Researcher: The target is the UPF0310 protein CWM47_31960 from Cytophagaceae, possibly just one domain of it. Our binder is a nanobody, numbered sequentially along its chain.

Target: MAKTTKYFLISASRDHVLKGVEGGFVQAGHGRRDLVSKLSKGDWIVLYSAKDEYEGGKPLQKFTALGQVTDEEPYQPDAAENFKPYRRAVAFQEATETEIRPLLEQLYFMKNTKSWGLYLISGFRELSKADFDVIQAAMK

Starting nanobody: QVQLVESGGGLVQAEGSLRLSCLVSGDEFKYNVVGWYRQAPGKQREFVARINGLGITRYADSVRGRFTISKDNSKKTLYLQMGSLQPEDTAVYYCRLRGGKDYWGQGTQVTVSS

Predicted complex (target, then binder):
Amino acid sequence: MAKTTKYFLISASRDHVLKGVEGGFVQAGHGRRDLVSKLSKGDWIVLYSAKDEYEGGKPLQKFTALGQVTDEEPYQPDAAENFKPYRRAVAFQEATETEIRPLLEQLYFMKNTKSWGLYLISGFRELSKADFDVIQAAMK
Amino acid sequence: QVQLVESGGGLVQAEGSLRLSCLVSGDEFKYNVVGWYRQAPGKQREFVARINGLGITRYADSVRGRFTISKDNSKKTLYLQMGSLQPEDTAVYYCRLRGGKDYWGQGTQVTVSS
């Protein structure tokens, strides 16, 4: 049976996104296993950053990274740390950081442009292929 | 599947240099994070350096400025150029690829004599 590729939007501050890009990984919900377990090998992700830093950050409102999940199952960082978030391995693509506001009218998952921030508050959401394609094209 | 084979280890005097190589079989090399770890006798295995599919590198503080990680995608080979070697750099050096699974090489011994 053909495997259906899925597309996800994951929210994290830009500084956390950049650490994940450097390390080739993604986390969700501050390291929740159940969230990253929804990702399958071959799935696409896009990272959205409402702000540039986790603590005391300034508004950013940009898509900050995109990539494709490469592993079969979640993993945790090596043993030296108290905090052991669940991660997935990601092959990040070259991408240009892209403001969300110019894209709002093209994105199906935005039911009300004045409430777009509320749709992103969960920090983890499946996208239609059509919405992902809009974002990916804008980030090329 | 993916196999990693290290080479280039050996005995070297302090302040000397070595270049390690890691040949990676399979198609997971280009886009995934690959790196070097090391383990001295009686110690935990520790991070040395890594490079991701975009060419972004990271180094352990203990080796920054002395070691250089690089890769050649056409040869599927990861390199570690080690300079200004000291006795505390003595360890087994392992190649690692984080792709479909967590892949490790067999290790290559580096011994730095005073």
């Amino acid at each position: 049976m053909a495997k259906t590729t899925k597309y996800f939007l994951i929210s994290a501050s830009r500084d956390h996104v950049l650490k994940g890009v450097e390390g080739g990984f993604v986390q969700a919900g501050h390291g929740r296993r159940d969230l990253v377990s929804k990702l399958s090998k071959g799935d696409w992700i896009v990272l959205y950053s409402a702000k540039d830093e986790y603590e005391g950050g300034k508004p950013l409102q940009k898509f900050t990274a995109l990539g494709q999940v490469t592993d079969e199952e979640p993993y945790q960082p090596d043993a030296a740390e108290n905090f052991k978030p669940y991660r997935r391995a990601v092959a990040f693509q070259e991408a240009t950081e892209t403001e969300i506001r110019p894209l709002l009218e093209q994105l199906y998952f935005m039911k009300n442009t004045k409430s777009w921030g509320l749709y992103l508050i969960s920090g983890f959401r499946e996208l239609s292929k059509a919405d992902f394609d809009v974002i990916q094209a804008a980030m090329k | 599947q993916v196999q990693l084979v290290e080479s280039g280890g050996g005995l070297v005097q302090a302040e000397g240099s070595l270049r390690l190589s890691c040949l990676v079989s399979g198609d997971e090399f280009k886009y995934n994070v690959v790196g070097w770890y090391r383990q001295a006798p009686g110690k935990q295995r520790e991070f040395v350096a890594r490079i991701n599919g975009l060419g972004i590198t990271r180094y352990a503080d203990s080796v920054r400025g002395r070691f250089t990680i690089s890769k050649d995608n056409s040869k599927k080979t990861l390199y570690l150029q080690m300079g200004s070697l000291q006795p505390e750099d003595t360890a087994v050096y392992y190649c690692r690829l984080r792709g479909g699974k967590d892949y490790w090489g067999q290790g290559t011994q580096v011994t730095v004599s005073s």

Where is the site?

Modeller: It spans the target's helical Val21 to Gly23, strand residues Ala91 and Phe92, and loops rich in acidic residues, including Asp71, Glu72, Asp78 and Glu94. Every structure and binding outcome here is a computational prediction, not a measurement.

Researcher: What does p.Asn52Trp do, in CDR2?

Modeller: The binder's Asn52 hydrogen-bonds to the backbone of target Val21. The design underperforms the starting nanobody by a wide margin in silico, with no reliable binding pose. Tryptophan is probably too bulky for such a close polar contact.

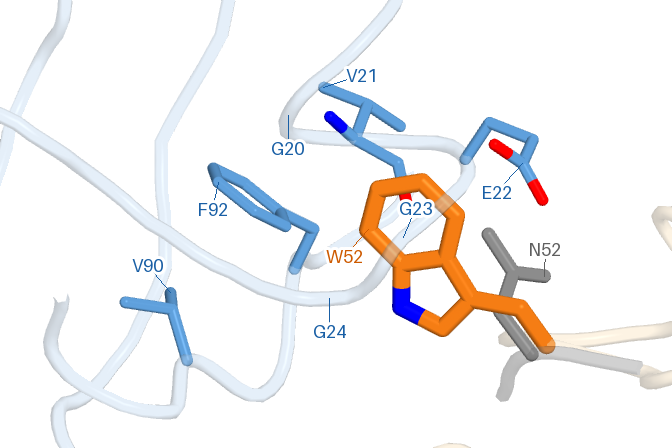
The p.Asn52Trp variant is overlaid on the earlier pose near target Val21 and Glu22, with the old side chain gray, the new one orange and target residues blue. Each close-up shows one of several predicted models, with close polar atoms joined by dashes; the text goes by what most predictions agree on, which may be fewer bonds.

Researcher: And p.Leu54Phe, in the same loop?

Modeller: Leu54 rests against target Phe92, Gln93 and Glu94. This design is expected to be a much weaker binder than the start, and its placement is uncertain. Phenylalanine is also hydrophobic, but its flat ring may not fit the same space.

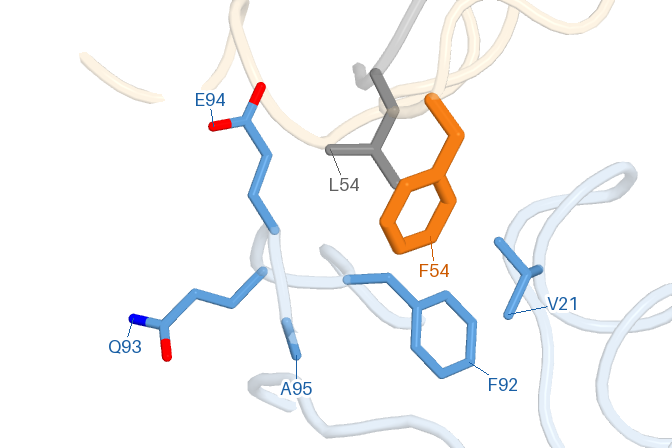
Binder p.Leu54Phe is shown beside target Phe92, Gln93 and Glu94.

Researcher: What about p.Tyr31Ser, p.Arg50Trp and p.Leu54Gly together?

Modeller: Tyr31 in CDR1 grazes target Ala91, Arg50 in CDR2 forms a salt bridge with target Glu22, and Leu54 lies on the Phe92 patch. The combination heavily underperforms in silico, yielding no dependable complex. Losing either the charge or the leucine's packing could explain that.

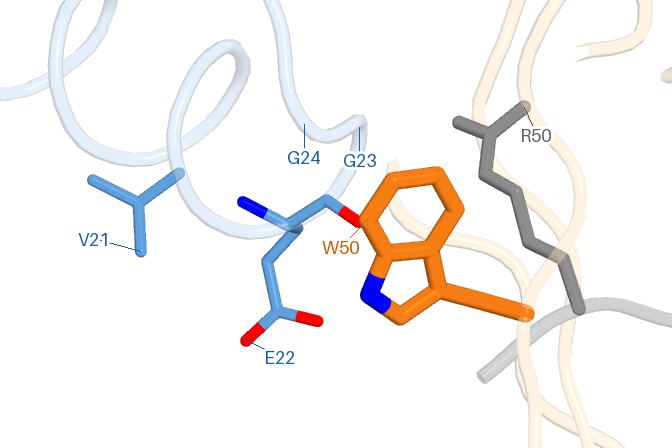
Binder p.Arg50Trp appears with target Val21 to Gly24.

Researcher: How do p.Asn32Gln, p.Arg96Lys and p.Gly100His fare as a set?

Modeller: Asn32 in CDR1 touches and hydrogen-bonds to target Thr70. In CDR3, Arg96 forms a salt bridge with target Asp78, and Gly100 makes backbone-to-backbone hydrogen bonds with target Thr70 and Glu72. The design is expected to be a weaker binder than the start. Lys96 keeps the bridge, but Gln32 only brushes Thr70, and His100 leans on Glu72 without the backbone bonds. The lost hydrogen bonds are a plausible cause.

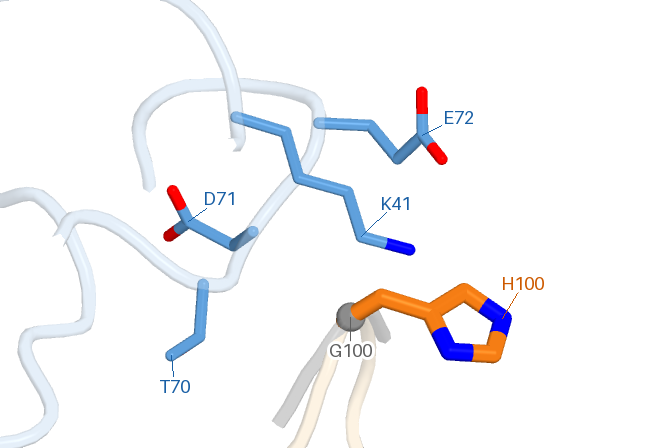
Binder p.Gly100His is drawn with target Lys41, Thr70 and Glu72.

Researcher: What happens with p.Leu54Ile?

Modeller: It replaces the leucine on target Phe92 to Glu94 with an isomer. In silico, the design greatly underperforms the start. Ile54 still meets Gln93 and Glu94 but loses Phe92, suggesting that where the side chain branches matters.

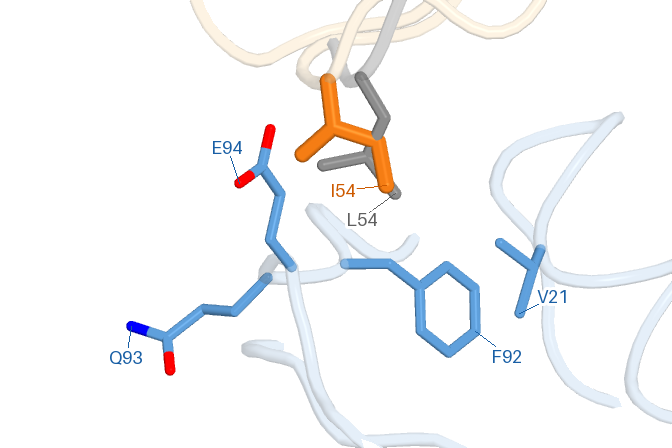
Binder p.Leu54Ile sits near target Phe92, Gln93 and Glu94.

Researcher: And p.Arg98Tyr, in CDR3?

Modeller: Arg98 forms a salt bridge with target Asp71 and lies against target Tyr75. A much weaker binder is expected, and no clear pose emerges. Tyrosine could offer packing, but it probably suits this acidic loop less than a flexible, positive side chain.

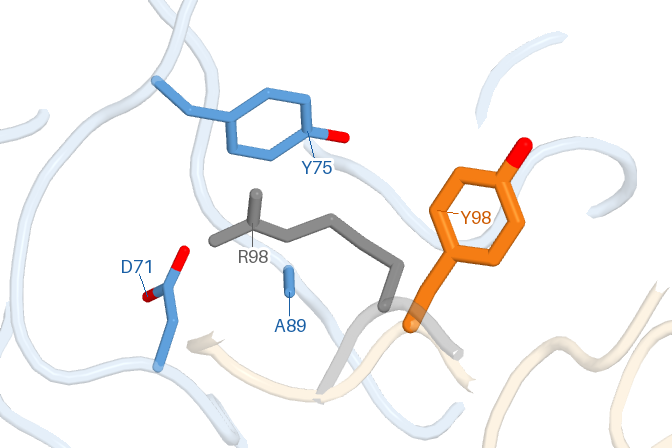
Binder p.Arg98Tyr is shown with target Asp71 and Tyr75.

Researcher: What does p.Arg58Pro give?

Modeller: Arg58 in CDR2 sits against target Glu22. The design falls far behind, underperforming the start in silico without a settled orientation. Proline removes a long, positive side chain near that glutamate and may also distort the binder's backbone.

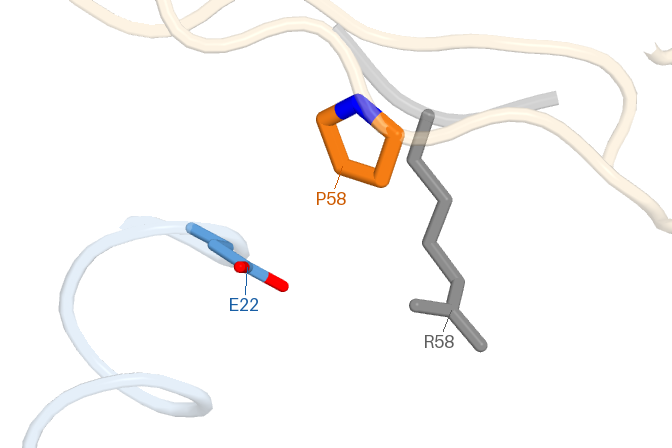
Binder p.Arg58Pro is pictured beside target Glu22.

Researcher: Take p.Tyr31Gln, p.Asn32Leu and p.Arg58Gly together.

Modeller: The original residues respectively skim target Ala91, hydrogen-bond to Thr70 and rest on Glu22. This design is expected to be a weaker binder than the start. Gln31 still skims Ala91, Leu32 touches Thr70 without the hydrogen bond, and Gly58 hardly reaches Glu22. The unchanged binder Arg50 also loses its bridge to Glu22, so Arg58 may help support it, though the substitutions cannot be separated.

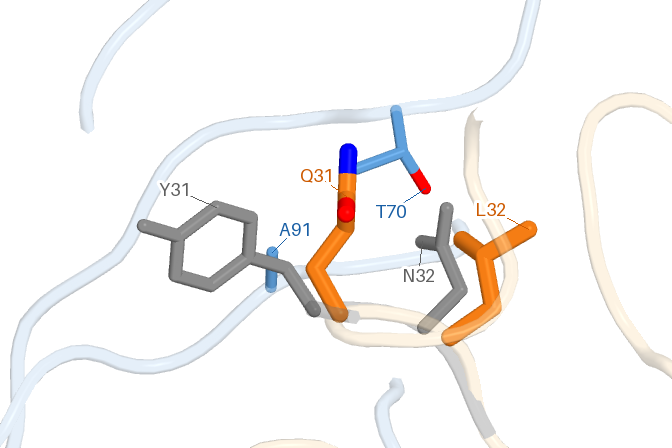
Binder p.Asn32Leu and p.Tyr31Gln appear with target Thr70 and Ala91.

Researcher: What about p.Asn52Leu, p.Gly99Lys and p.Gly100Leu?

Modeller: Asn52 bonds to the target's Val21 backbone, Gly99 lightly contacts target Thr70, Asp71 and Ala89, and Gly100 pairs with the target backbone. The design underperforms severely in silico and cannot be placed reliably. Leucine cannot reproduce the asparagine's hydrogen bond, and replacing both glycines might crowd CDR3.

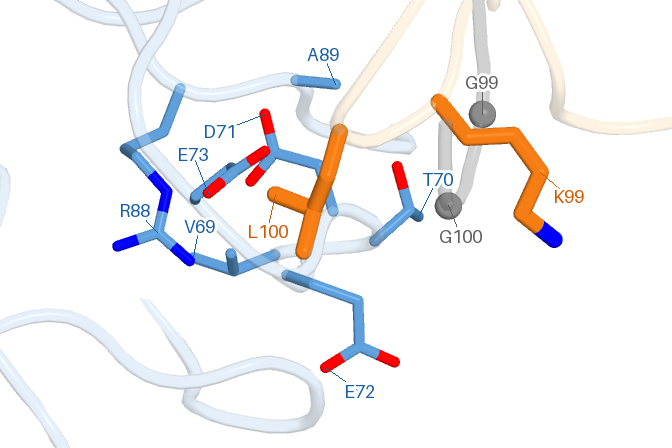
Binder p.Gly100Leu and p.Gly99Lys are overlaid on the earlier pose near target Thr70 to Glu72 and Ala89.

Researcher: And p.Gly100Tyr by itself?

Modeller: Gly100 has only its backbone to offer target Thr70 and Glu72. This design outperforms the start by a wide margin in silico and becomes the running best. Tyr100 keeps the backbone bond to Glu72, gives up the one to Thr70, and packs against target Lys41 and Glu72. Its ring probably covers the hydrocarbon stretches of those charged side chains, adding buried surface.

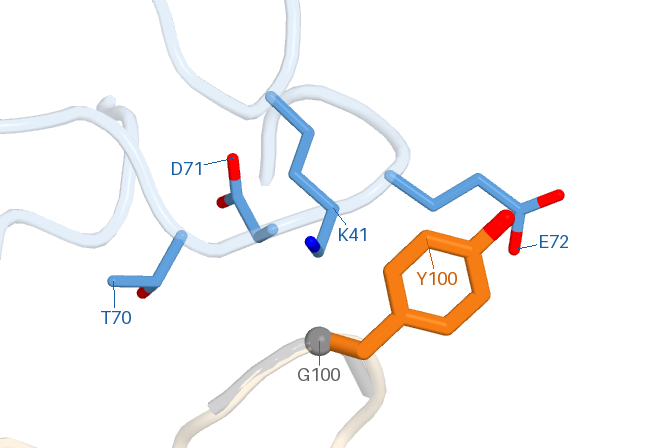
Binder p.Gly100Tyr is shown among target Lys41, Thr70 and Glu72.

Researcher: On that background, what do p.Tyr31Phe, p.Thr57His and p.Tyr100Phe do?

Modeller: Tyr31 grazes target Ala91, Thr57 in CDR2 has no consistent target contact, and Tyr100 holds target Lys41 and Glu72. The design is expected to be a stronger binder than the running best and takes its place, so all three substitutions carry forward. Phe31, His57 and Phe100 keep the same contact pattern, which leaves the gain unexplained. The hydroxyl at position 100 does appear dispensable.

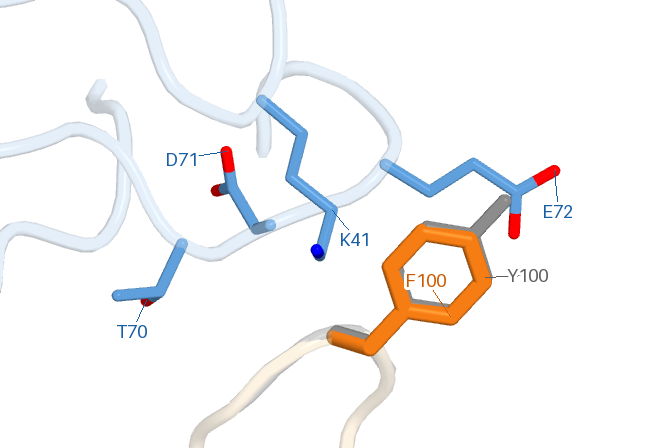
Binder p.Tyr100Phe is drawn against target Lys41 and Glu72.

Researcher: How does p.Leu54Tyr compare?

Modeller: Leu54 is the binder's contact with target Phe92, Gln93 and Glu94. In silico, the design substantially underperforms the running best and has no trustworthy pose. As with phenylalanine, a ring seems to be the wrong shape here.

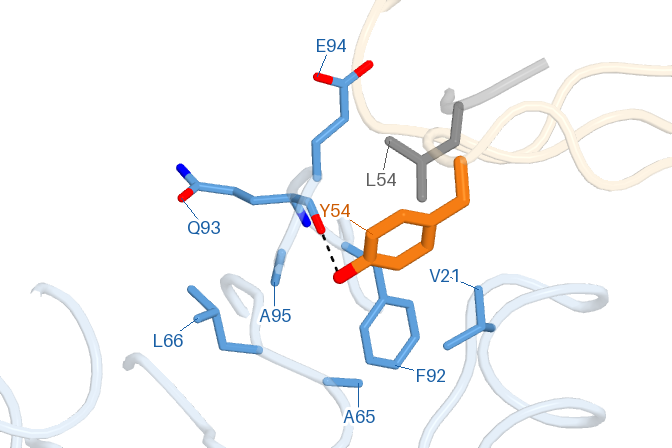
Binder p.Leu54Tyr appears near target Val21 and Phe92 to Glu94.

Researcher: And p.Arg96Phe?

Modeller: Arg96 supplies the salt bridge to target Asp78. The expectation is a far weaker binder than the running best. Phe96 finds no lasting contact, and binder Phe100 loses its backbone bond to target Glu72. The charge pair may therefore help position the rest of CDR3.

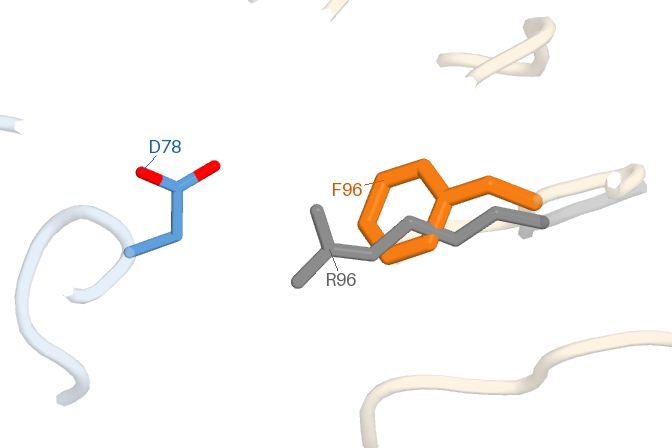
Binder p.Arg96Phe is shown with target Asp78.

Researcher: What comes of p.Leu54Met?

Modeller: Methionine replaces the leucine lying along target Phe92 to Glu94. The design greatly underperforms the running best in silico. Met54 touches the same residues, so the contacts do not explain the drop. Its flexible, unbranched chain may simply fit less snugly.

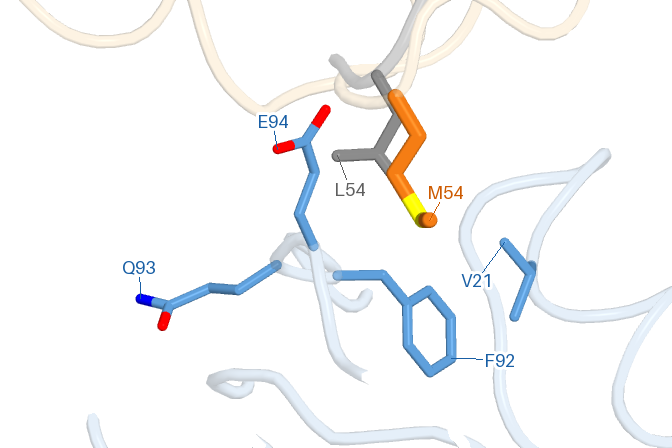
Binder p.Leu54Met is pictured with target Phe92, Gln93 and Glu94.

Researcher: Consider p.Leu54Val, p.Arg58Glu and p.Arg96Pro together.

Modeller: The old residues meet the target's Phe92 patch, Glu22 and Asp78, respectively. This design is expected to be a much weaker binder than the running best, with no well-defined complex. Valine has less reach, glutamate may repel Glu22, and proline cannot form a salt bridge. Any of these could contribute.

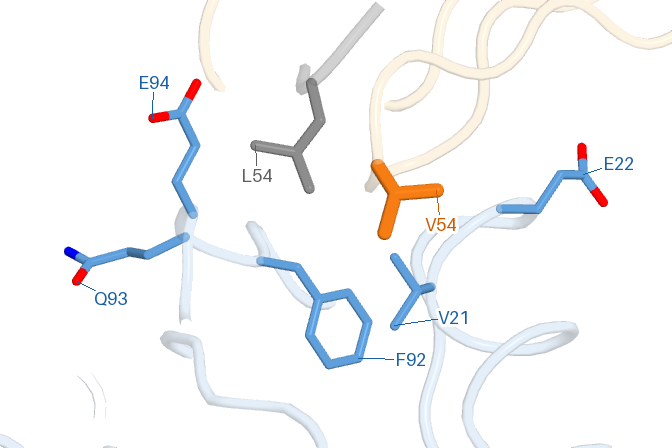
Binder p.Leu54Val is overlaid on the earlier pose beside target Phe92 to Glu94.

Researcher: What about p.Ile56Asp, p.Arg58Ser and p.Phe100Ile?

Modeller: Ile56 in CDR2 and Arg58 both lean on target Glu22, while Phe100 covers target Lys41 and Glu72. The set underperforms the running best drastically in silico, leaving the pose unresolved. Adding an acid and removing a base near Glu22 is probably unfavorable, and losing the ring may add to that.

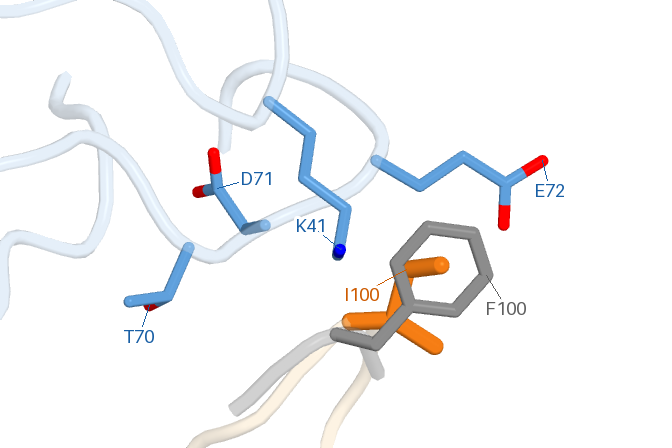
Binder p.Phe100Ile is laid onto the earlier pose near target Lys41 and Glu72.

Researcher: And p.Val33Thr, p.Asn52Thr and p.Lys101Arg?

Modeller: Val33 in CDR1 brushes target Glu22 to Gly24, Asn52 bonds to the target's Val21 backbone, and Lys101 in CDR3 just reaches target Glu72. A far weaker binder than the running best is expected, and the model finds no convincing arrangement. Threonine may be too short to make the asparagine's bond, although that substitution is not isolated.

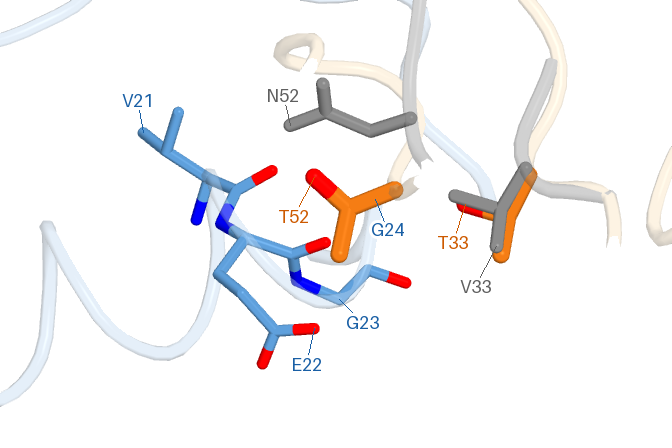
Binder p.Asn52Thr and p.Val33Thr are overlaid on the earlier pose by target Val21 to Gly24.

Researcher: How do p.Asn32Gly, p.Arg50Gly and p.Ile56Tyr fare?

Modeller: Asn32 hydrogen-bonds to target Thr70, Arg50 bridges to target Glu22, and Ile56 lies against that same glutamate. In silico, the design underperforms the running best by a large margin, with no credible pose. The glycines remove polar anchors and tyrosine may crowd Glu22, but their shares are unknown.

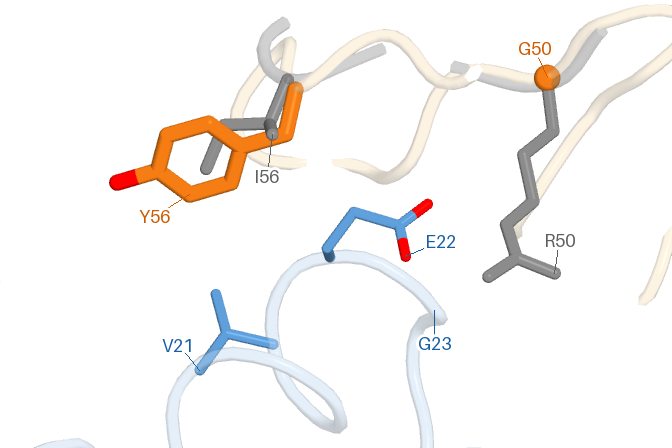
Binder p.Ile56Tyr and p.Arg50Gly are shown with target Val21, Glu22 and Gly23.

Researcher: Which design is best overall?

Modeller: The one carrying p.Tyr31Phe, p.Thr57His and p.Gly100Phe relative to the start. It is expected to be a much stronger binder than the starting nanobody, and its predicted interface is confident.

Final nanobody: QVQLVESGGGLVQAEGSLRLSCLVSGDEFKFNVVGWYRQAPGKQREFVARINGLGIHRYADSVRGRFTISKDNSKKTLYLQMGSLQPEDTAVYYCRLRGFKDYWGQGTQVTVSS

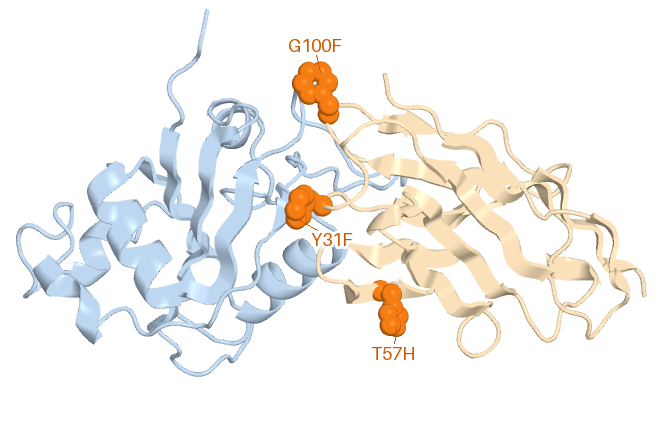
The whole final complex shows the target in pale blue, the binder in pale orange and side chains that differ from the start as orange spheres.

Researcher: So what does this target want from a binder?

Modeller: The predictions favor positive side chains facing its acidic surface: binder Arg50 paired with target Glu22, Ile56 and Arg58 packed alongside, and Arg96 paired with target Asp78. Binder Arg98 is also worth keeping, although in the final model it rests on target Tyr75 without the initial Asp71 bridge.

They favor small amides at binder positions 32 and 52, bonding to target Thr70 and the Val21 backbone. Position 54 prefers leucine against target Phe92 to Glu94, over even similar hydrophobic residues. The clearest gain comes from tyrosine or phenylalanine at binder position 100, covering target Lys41 and Glu72 while keeping the backbone bond to Glu72. Histidine, leucine and isoleucine there appear only in underperforming combinations, so their own effects remain uncertain.

The predictions argue against rings at binder positions 52, 54, 96 and 98, proline at 58 and, more tentatively, acidic residues near target Glu22.